# Fitting a helical minibinder to a Parcubacteria UPF0102 protein

The site on UPF0102 protein DCZ84_01225, from the Parcubacteria group, poses a problem of mixed chemistry. A helix rich in basic residues lies beside strands and loops carrying acidic ones, with hydrophobic side chains scattered among them. Covering such a surface takes water away from charged and oily groups alike.

Target sequence: MSDTKKQKIGALGEEHVATELIRRGHKIVDRNYCKPWGELDIVSMHENCIHFIEVKTVTRVTSSPHDYEAFENIHPWKRKRLGRIVRTYLLDKRIGDSIDWQIDAVSVTLDPDGGLLAMDFLEDIIL

The starting design, an 80-residue minibinder: DPDFDRRLDPEYQAISALAERLIAAAEARRAREGATPEVMYLLSRLYKLRELLAEVANDPDADGTFFLVPHHVRRIARQQ

Backbone model:
């Protein structure tokens, strides 16, 4: 799959997640927040808690449960990058200690035509 | 800095002590109730926290990872 097609598939996956978050009562605060040292896919607010949502999108004929393990076992350098960008975001937006935040992972499985096959939320992950 | 040691940091010490108490309590619960899915999930999360604390202990470049740890500990404590 070409890099451009991977980018389009990833963008479709993120759109599916954003739509579902809105349905669940989240307010989308930011999308694709990017700095030279890291990036955040989706940032939302729900019940006075900021959610930093990392999205992984795959294209398959059928869904696979193994994508959860990939999110739970993030390599140390990816953890350092995520922690740095989350800290940057909180400081940049002047978010104080009174507002809770958490990191969620969402696995999206699409068919080859971009249709949604599965969406699995893993809330409040330990990195 | 070759002498960097986050284990000298009072915040690290407090988080580590809480993690140890939660692990001990969860292991005691496992001994009483057996390896139910809920108990084993809790232990798995707590063991990951202990591993993360060990990872950041001597790494001065791990401030970002350590920054995340306090919120995970609060989340675990609130779920009890």
């Amino acid at each position: 799959m070409s890099d451009t097609k991977k980018q389009k598939i990833g963008a479709l996956g993120e759109e599916h997640v954003a739509t579902e978050l809105i349905r669940r009562g989240h307010k989308i605060v930011d999308r694709n927040y990017c700095k030279p040292w890291g990036e955040l896919d989706i940032v939302s607010m729900h019940e006075n808690c900021i959610h930093f949502i990392e999205v992984k999108t795959v294209t398959r004929v059928t869904s696979s449960p193994h994508d959860y393990e990939a999110f739970e076992n993030i390599h140390p350098w990816k953890r350092k990058r995520l922690g740095r960008i989350v800290r940057t975001y909180l400081l940049d937006k002047r978010i104080g200690d009174s507002i809770d935040w958490q990191i969620d992972a969402v696995s999206v499985t699409l068919d080859p035509d971009g249709g949604l096959l599965a969406m699995d939320f893993l809330e409040d992950i330990i990195l | 800095d070759p002498d960097f040691d986050r284990r000298l940091d009072p915040e690290y010490q407090a988080i580590s002590a809480l993690a140890e108490r939660l692990i001990a309590a969860a292991e005691a619960r496992r001994a009483r109730e057996g390896a139910t899915p809920e108990v084993m999930y809790l232990l798995s999360r707590l063991y990951k926290l202990r591993e993360l604390l060990a990872e950041v202990a001597n790494d001065p470049d791990a401030d970002g990872t350590f920054f995340l740890v306090p919120h995970h500990v609060r989340r675990i404590a609130r779920q009890q």

All structures here, and all verdicts on how a mutation affects binding, are computed rather than measured.

At the start, the binder's helix 3 lays Phe67, Leu68 and His71 on the surface around target Trp101. From helix 2, Arg45 hydrogen-bonds to the backbone of target Asp124 and Glu55 pairs with target Arg79, while Asp59 in the following loop pairs with target Lys80. Each mutant is built on the current lead and compared with it.

## Lys48Arg+Leu68Ser+Arg74Lys+Arg78Tyr

This mutant ranks worse than the starting design and cannot be placed reliably on the target. Of the residues replaced, only Leu68 is well engaged, against target Gly83, Ile103 and Leu127. A small polar serine would cover that patch poorly, although the other mutations may contribute.

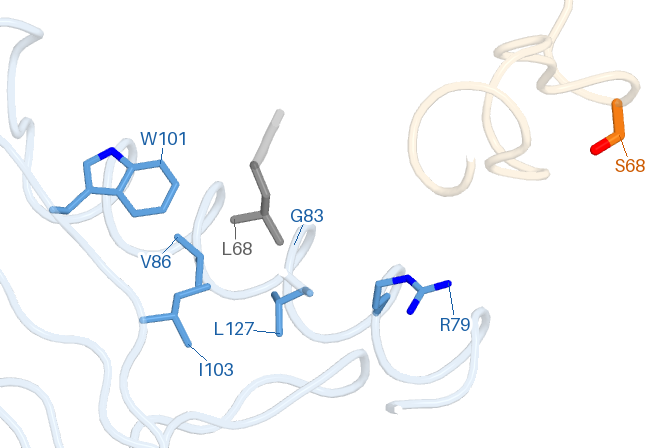
Leu68Ser overlaid on the earlier pose, with the old side chain gray, the new one orange, and target residues including Gly83, Ile103 and Leu127 blue. Only one of the repeated predictions is pictured each time, with dashes for its possible hydrogen bonds; the text goes by what most predictions agree on, which may be fewer bonds.

## His71Asp+Arg74Gln

His71Asp+Arg74Gln is predicted to destabilize the complex, and no dependable binding mode emerges. In the lead, His71 rests on target Trp101 and Arg74 has no steady partner. Putting a carboxylate in place of a ring beside the indole is a plausible cost.

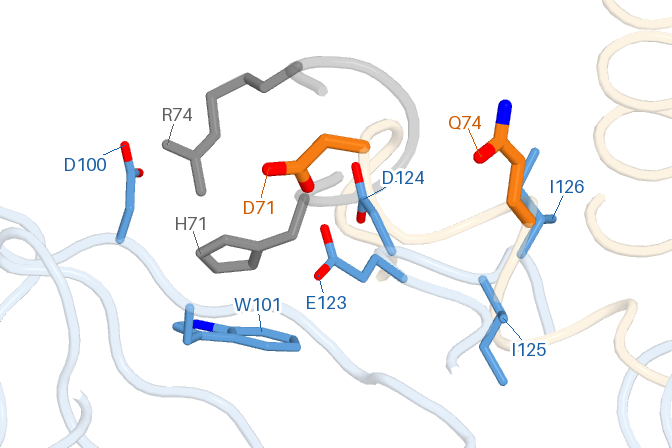
His71Asp+Arg74Gln overlaid on the earlier pose, with target Asp100, Trp101 and Asp124.

## Phe67Leu+Arg74Lys+Arg75Tyr

Predicted binding is weaker with these helix 3 mutations, and the binder's position becomes uncertain. Phe67 spans target Arg87, Leu90 and Trp101, a surface leucine may be too small to cover. Binder Arg75 only grazes target Asp100, though losing its charge could also matter.

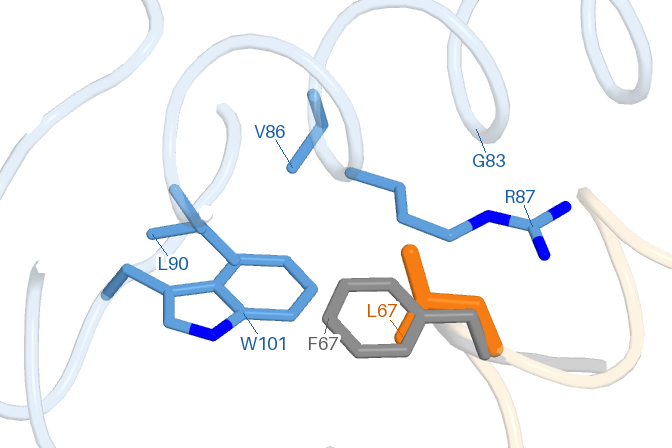
Phe67Leu beside target Arg87, Leu90 and Trp101.

## Glu55Ala+Asp59Gly+Phe67Asn

Glu55Ala+Asp59Gly+Phe67Asn is predicted to be harmful, leaving no trustworthy model of the complex. It removes the carboxylates that pair with target Arg79 and Lys80 and makes binder position 67 small and polar. Either loss could loosen the hold on the basic helix.

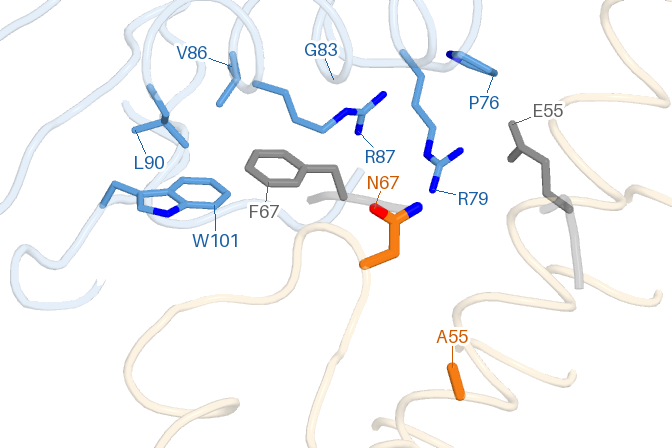
Phe67Asn and Glu55Ala with target Pro76, Arg79, Arg87 and Trp101.

## Arg45Tyr+Asp61Tyr+His71Trp+Arg78Tyr

This set of aromatic substitutions ranks worse and gives no clear docking. It replaces Arg45, which bonds to the backbone of target Asp124, and enlarges the ring facing target Trp101. Lost hydrogen bonding and crowding are both possible causes.

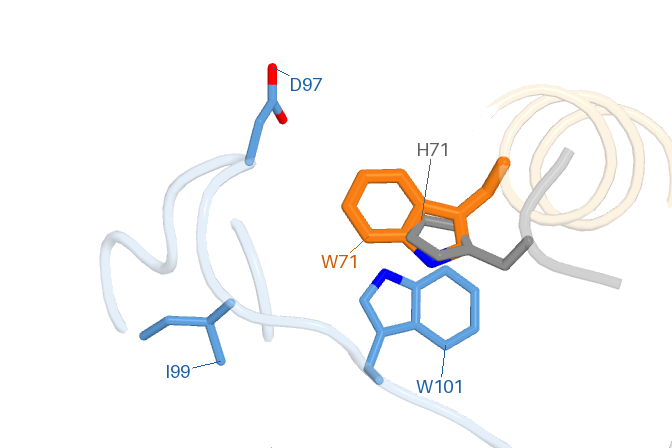
His71Trp near target Asp97, Ile99 and Trp101.

## Arg45Trp+His71Ile+Arg75Gln

The complex is predicted to be less stable with Arg45Trp+His71Ile+Arg75Gln, and its geometry is unresolved. Again the binder's partners for target Asp124 and Trp101 change together, so their contributions cannot be separated.

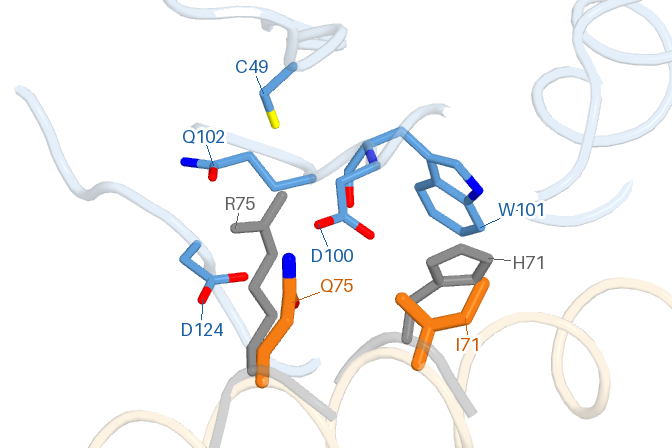
Arg75Gln and His71Ile superimposed on the earlier pose, near target Asp100, Trp101 and Gln102.

## Arg75Gly+Gln79Pro

Arg75Gly+Gln79Pro ranks worse, with no convincing placement. Neither original binder residue has much contact with the target, so lost interactions explain little. Glycine and proline both disfavor helices and may fray the end of helix 3.

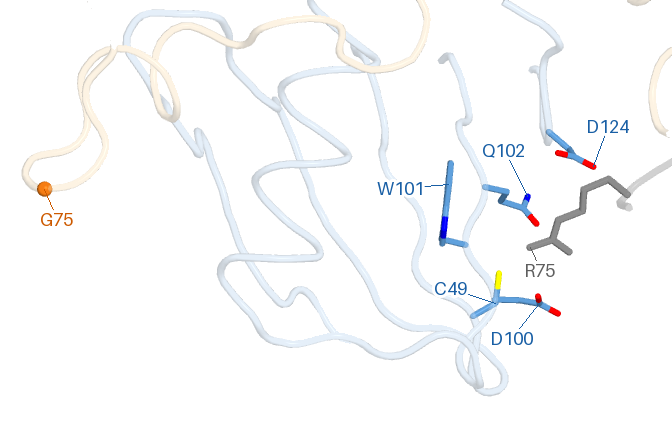
Arg75Gly superimposed on the earlier pose, near target Asp100, Gln102 and Asp124.

## Ala35Gly+Lys48Arg+Leu52Met

This mutant is predicted to stabilize the complex and becomes the current lead. On helix 2, Lys48 only brushes target Ile126, whereas arginine packs against it and hydrogen-bonds to the backbone of the target's terminal Leu127. Its reach and guanidinium donors may outweigh the like charge of nearby target Arg79.

Binder Met52 makes only glancing contact, and Gly35 has no steady partner. Elsewhere, Arg45 loses its backbone bond while His71, Arg75 and Arg78 engage target Asp97, so the benefit may be distributed.

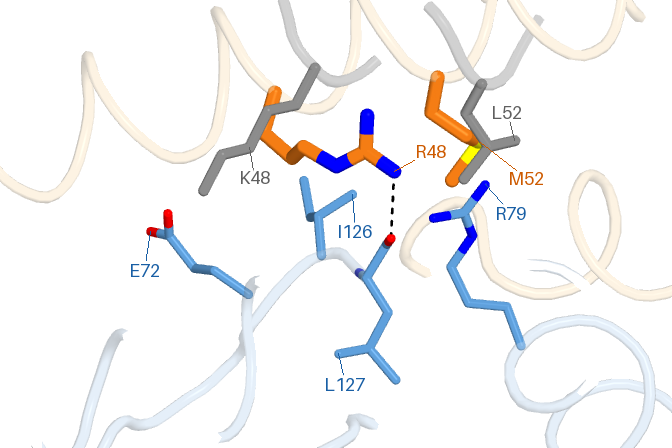
Lys48Arg and Leu52Met with target Arg79, Ile126 and Leu127.

## Glu38Ala+Thr65Gln

Predicted binding is far stronger with Glu38Ala+Thr65Gln, and both mutations are carried forward. Thr65, early in helix 3, scarcely reaches the target; the longer glutamine lies against target Arg79 and Lys80, where a neutral amide brings no repulsion. Position 38 has no steady contact in either form, though removing its charge may count.

Packing also shifts. Binder Arg48, Met52 and Leu68 gain target Arg79, Leu127 and Val86, respectively, while Phe67 leaves target Val86, Leu90 and Trp101.

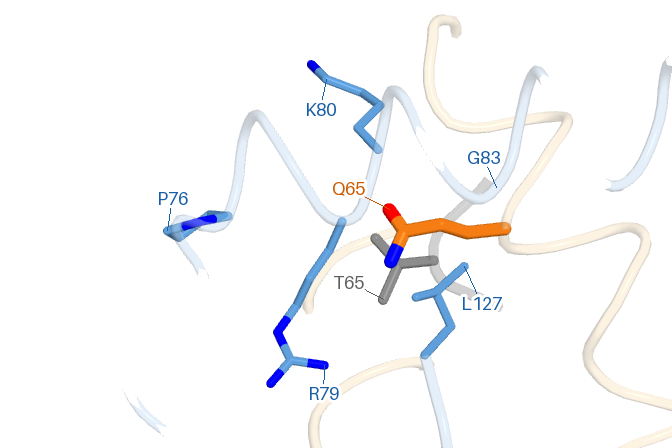
Thr65Gln beside target Pro76, Arg79 and Lys80.

## Tyr41Trp+Gln65His

Tyr41Trp+Gln65His ranks worse than the current lead. Tryptophan reaches target Leu122, where tyrosine only skims target Glu123 and Asp124. Histidine keeps target Lys80 but trades Arg79 for packing and a backbone hydrogen bond at Leu127. With these apparent gains, the contacts do not readily explain the result.

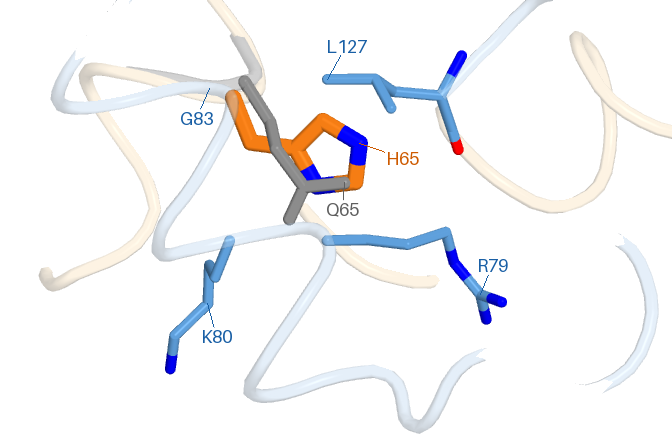
Gln65His among target Arg79, Lys80 and Leu127.

## Arg45Lys+Ile76Pro

This pair is predicted to be very harmful, and the binder finds no reliable position. In the lead, Arg45 forms a salt bridge and a backbone hydrogen bond with target Asp124, and both mutated residues touch target Ile126. Lysine keeps the charge but not the geometry, while proline probably disrupts helix 3.

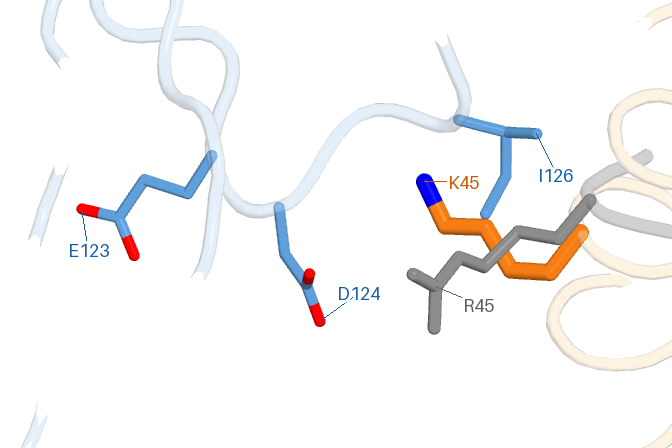
Arg45Lys overlaid on the earlier pose, with target Glu123, Asp124 and Ile126.

## Glu11Arg+Tyr12Phe+Ile15Val+His72Asn

Together these mutations are predicted to be helpful, and the mutant takes over as the current lead. The helix 1 positions, 11, 12 and 15, have no steady target contact. Asn72 keeps the histidine's packing on target Ile126 but gives up target Trp101 and the bond to the Leu127 backbone.

Binder Gln65 now bonds to that backbone, while Ile76 eases off target Ile126. The smaller asparagine may let the interface resettle, or helix 1 may act through the fold; the contacts do not decide it.

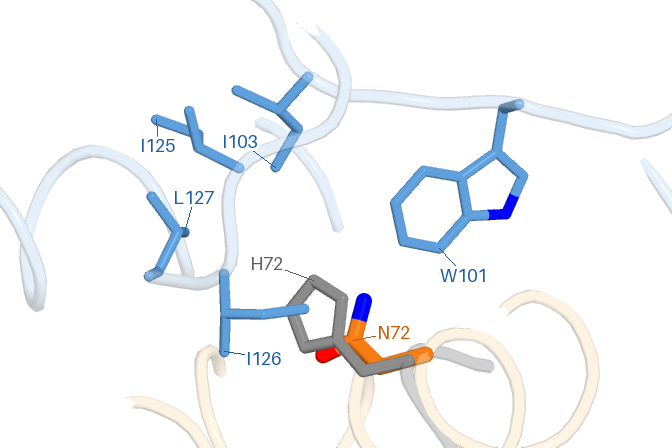
His72Asn with target Trp101, Ile126 and Leu127.

## Gln65His+Arg74Pro+Arg75Lys

Gln65His+Arg74Pro+Arg75Lys ranks far worse. In the lead, Arg74 pairs with target Asp97, and Arg75 bridges target Asp100 and Asp124 while hydrogen-bonding to Gln102. Proline loses its salt bridge and probably distorts the helix, and lysine retains only Asp124. His65 also loses target Lys80, and binder Tyr41 leaves target Leu122 and Glu123. New polar contacts from helix 2 apparently cannot compensate.

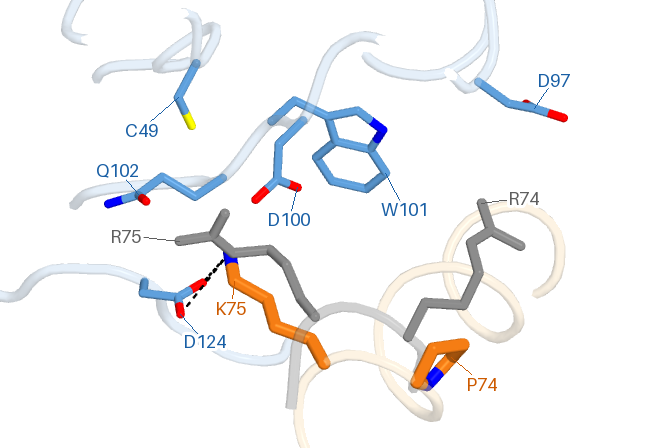
Arg75Lys and Arg74Pro with target Asp97, Asp100, Gln102 and Asp124.

## Tyr41His+Gly64Thr+Phe67Trp+Arg75Phe

Predicted binding is much weaker for this mutant. Thr64 and Trp67 both lie on the target's basic helix, but Phe75 covers target Asp100 and Asp124 without pairing with their charges, which may cost them hydration. His41 keeps the backbone bond to target Glu123 yet loses tyrosine's packing, and binder His71 loses its bond to target Asp100. No single cause is isolated.

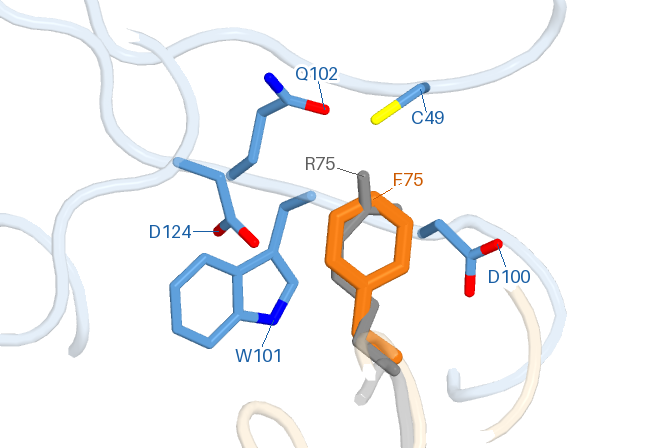
Arg75Phe against target Cys49, Asp100, Gln102 and Asp124.

## Arg45Glu+Ala62Arg

Arg45Glu+Ala62Arg is predicted to destabilize the complex severely, leaving no credible binding mode. Glutamate replaces the salt-bridge partner of target Asp124, and arginine replaces a loop alanine close to target Lys80. Both would bring like charges together, the likely explanation.

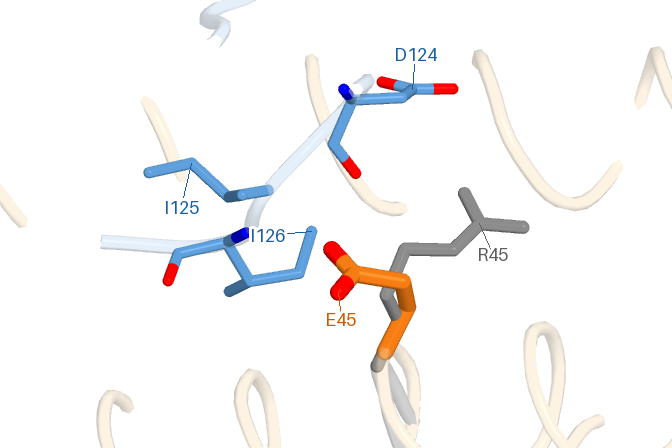
Arg45Glu laid over the earlier pose, beside target Asp124, Ile125 and Ile126.

## Arg75Gln+Ile76Leu+Arg78Asn

This combination is predicted to be harmless, ranking about level with the current lead, which stays. The salt bridges from Arg75 and Arg78 disappear, but Gln75 bonds to the backbone of target Trp101 and Leu76 settles on target Ile126. Either these gains compensate, or those salt bridges are worth less than they appear.

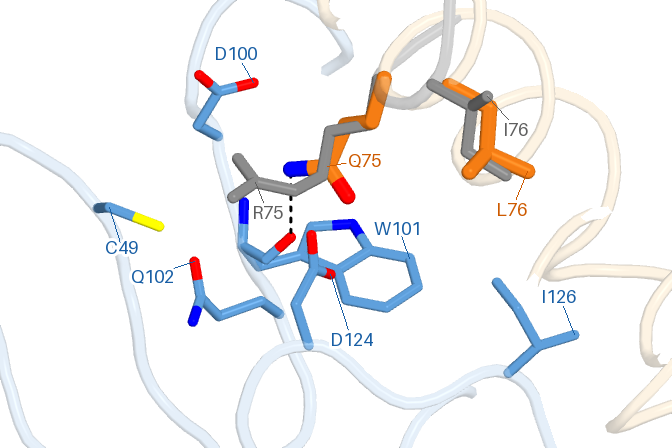
Arg75Gln and Ile76Leu with target Asp100, Trp101 and Ile126.

## Tyr41Phe+Arg48Ser

Tyr41Phe+Arg48Ser ranks much worse. Lacking the hydroxyl, Phe41 loses the bond to the backbone of target Glu123, and its packing goes too. Ser48 still touches target Ile126 but reaches neither Arg79 nor the Leu127 backbone. Binder Arg45 and Leu49 also leave Ile126, suggesting that these hydrogen bonds help seat helix 2.

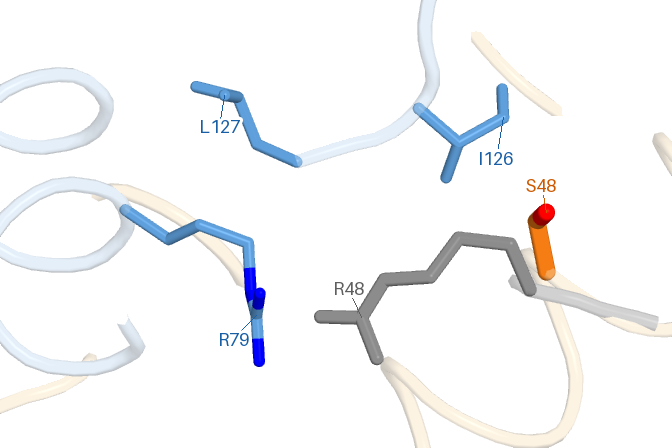
Arg48Ser near target Arg79, Ile126 and Leu127.

## Tyr41Ile+Met52Ala+Ala62Phe+Phe67Glu

Predicted binding falls sharply with this mutant. Ile41 loses the target strand at Leu122 and Glu123, Ala52 hardly reaches target Leu127, and Glu67 keeps target Arg87 but not Leu91. Phe62 adds packing on target Pro76 and Lys80, but this and the other gains seem too small to replace the lost hydrophobic cover.

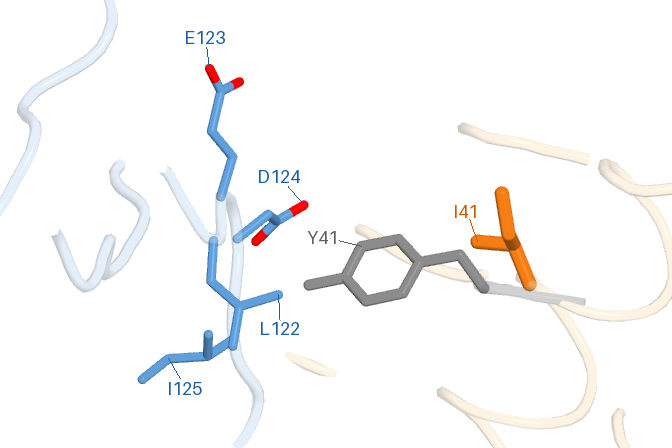
Tyr41Ile beside target Leu122, Glu123 and Asp124.

## Asp59Ser+Asp61Thr+Arg74Lys

Asp59Ser+Asp61Thr+Arg74Lys is predicted to be very harmful. Ser59 gives up the salt bridge to target Lys80, and Lys74, despite its charge, fails to hold target Asp97. Thr61 hydrogen-bonds to Lys80, but neutral hydroxyls probably complement this basic surface less well than carboxylates. Packing also shifts, with binder Tyr41 losing some and Leu49 leaving target Ile126.

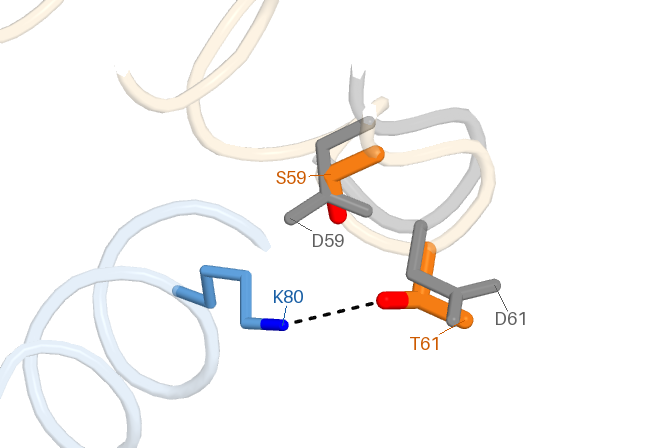
Asp61Thr and Asp59Ser around target Lys80.

## The resulting design and what the target favors

The best design overall is Glu11Arg+Tyr12Phe+Ile15Val+Ala35Gly+Glu38Ala+Lys48Arg+Leu52Met+Thr65Gln+His72Asn. It ranks far better than the start, and its interface is predicted with confidence.

Final sequence: DPDFDRRLDPRFQAVSALAERLIAAAEARRAREGGTPAVMYLLSRLYRLREMLAEVANDPDADGQFFLVPHNVRRIARQQ

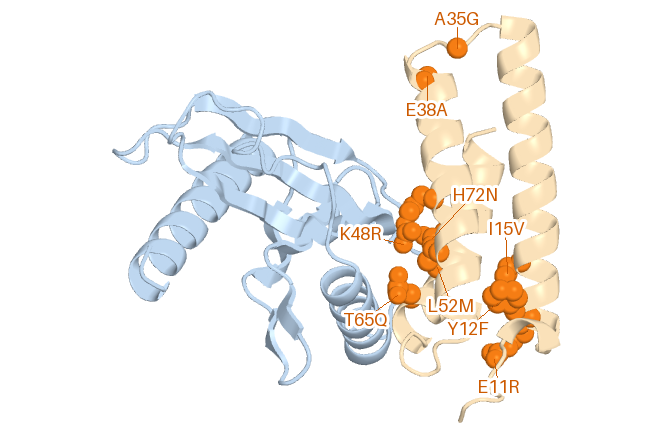
The whole final complex, with the target pale blue, the binder pale orange, and side chains that differ from the start as orange spheres.

Because mutations always come in groups, preferences at single positions are inferences. On helix 2, the predictions favor side chains that both pack and make polar bonds along the target's C-terminal stretch: tyrosine at 41 for Leu122 and Glu123, arginine at 45 for Asp124, and arginine at 48 for Ile126 and the Leu127 backbone. Binder Leu49, Met52 and Asn72 complete the cover over those terminal hydrophobic residues.

Against the target's basic helix, they favor aspartate at binder position 59, the long neutral glutamine at 65, and hydrophobic Phe67 and Leu68. Further along helix 3, His71 suits target Asp100 and Trp101, and Arg74 suits target Asp97. The arginines at 75 and 78 can give way to neutral amides, at least alongside Leu76.

The predictions argue against proline or added glycine in helix 3, an acid facing target Asp124, a neutralized loop opposite target Lys80, and aromatic bulk in place of well-matched polar side chains.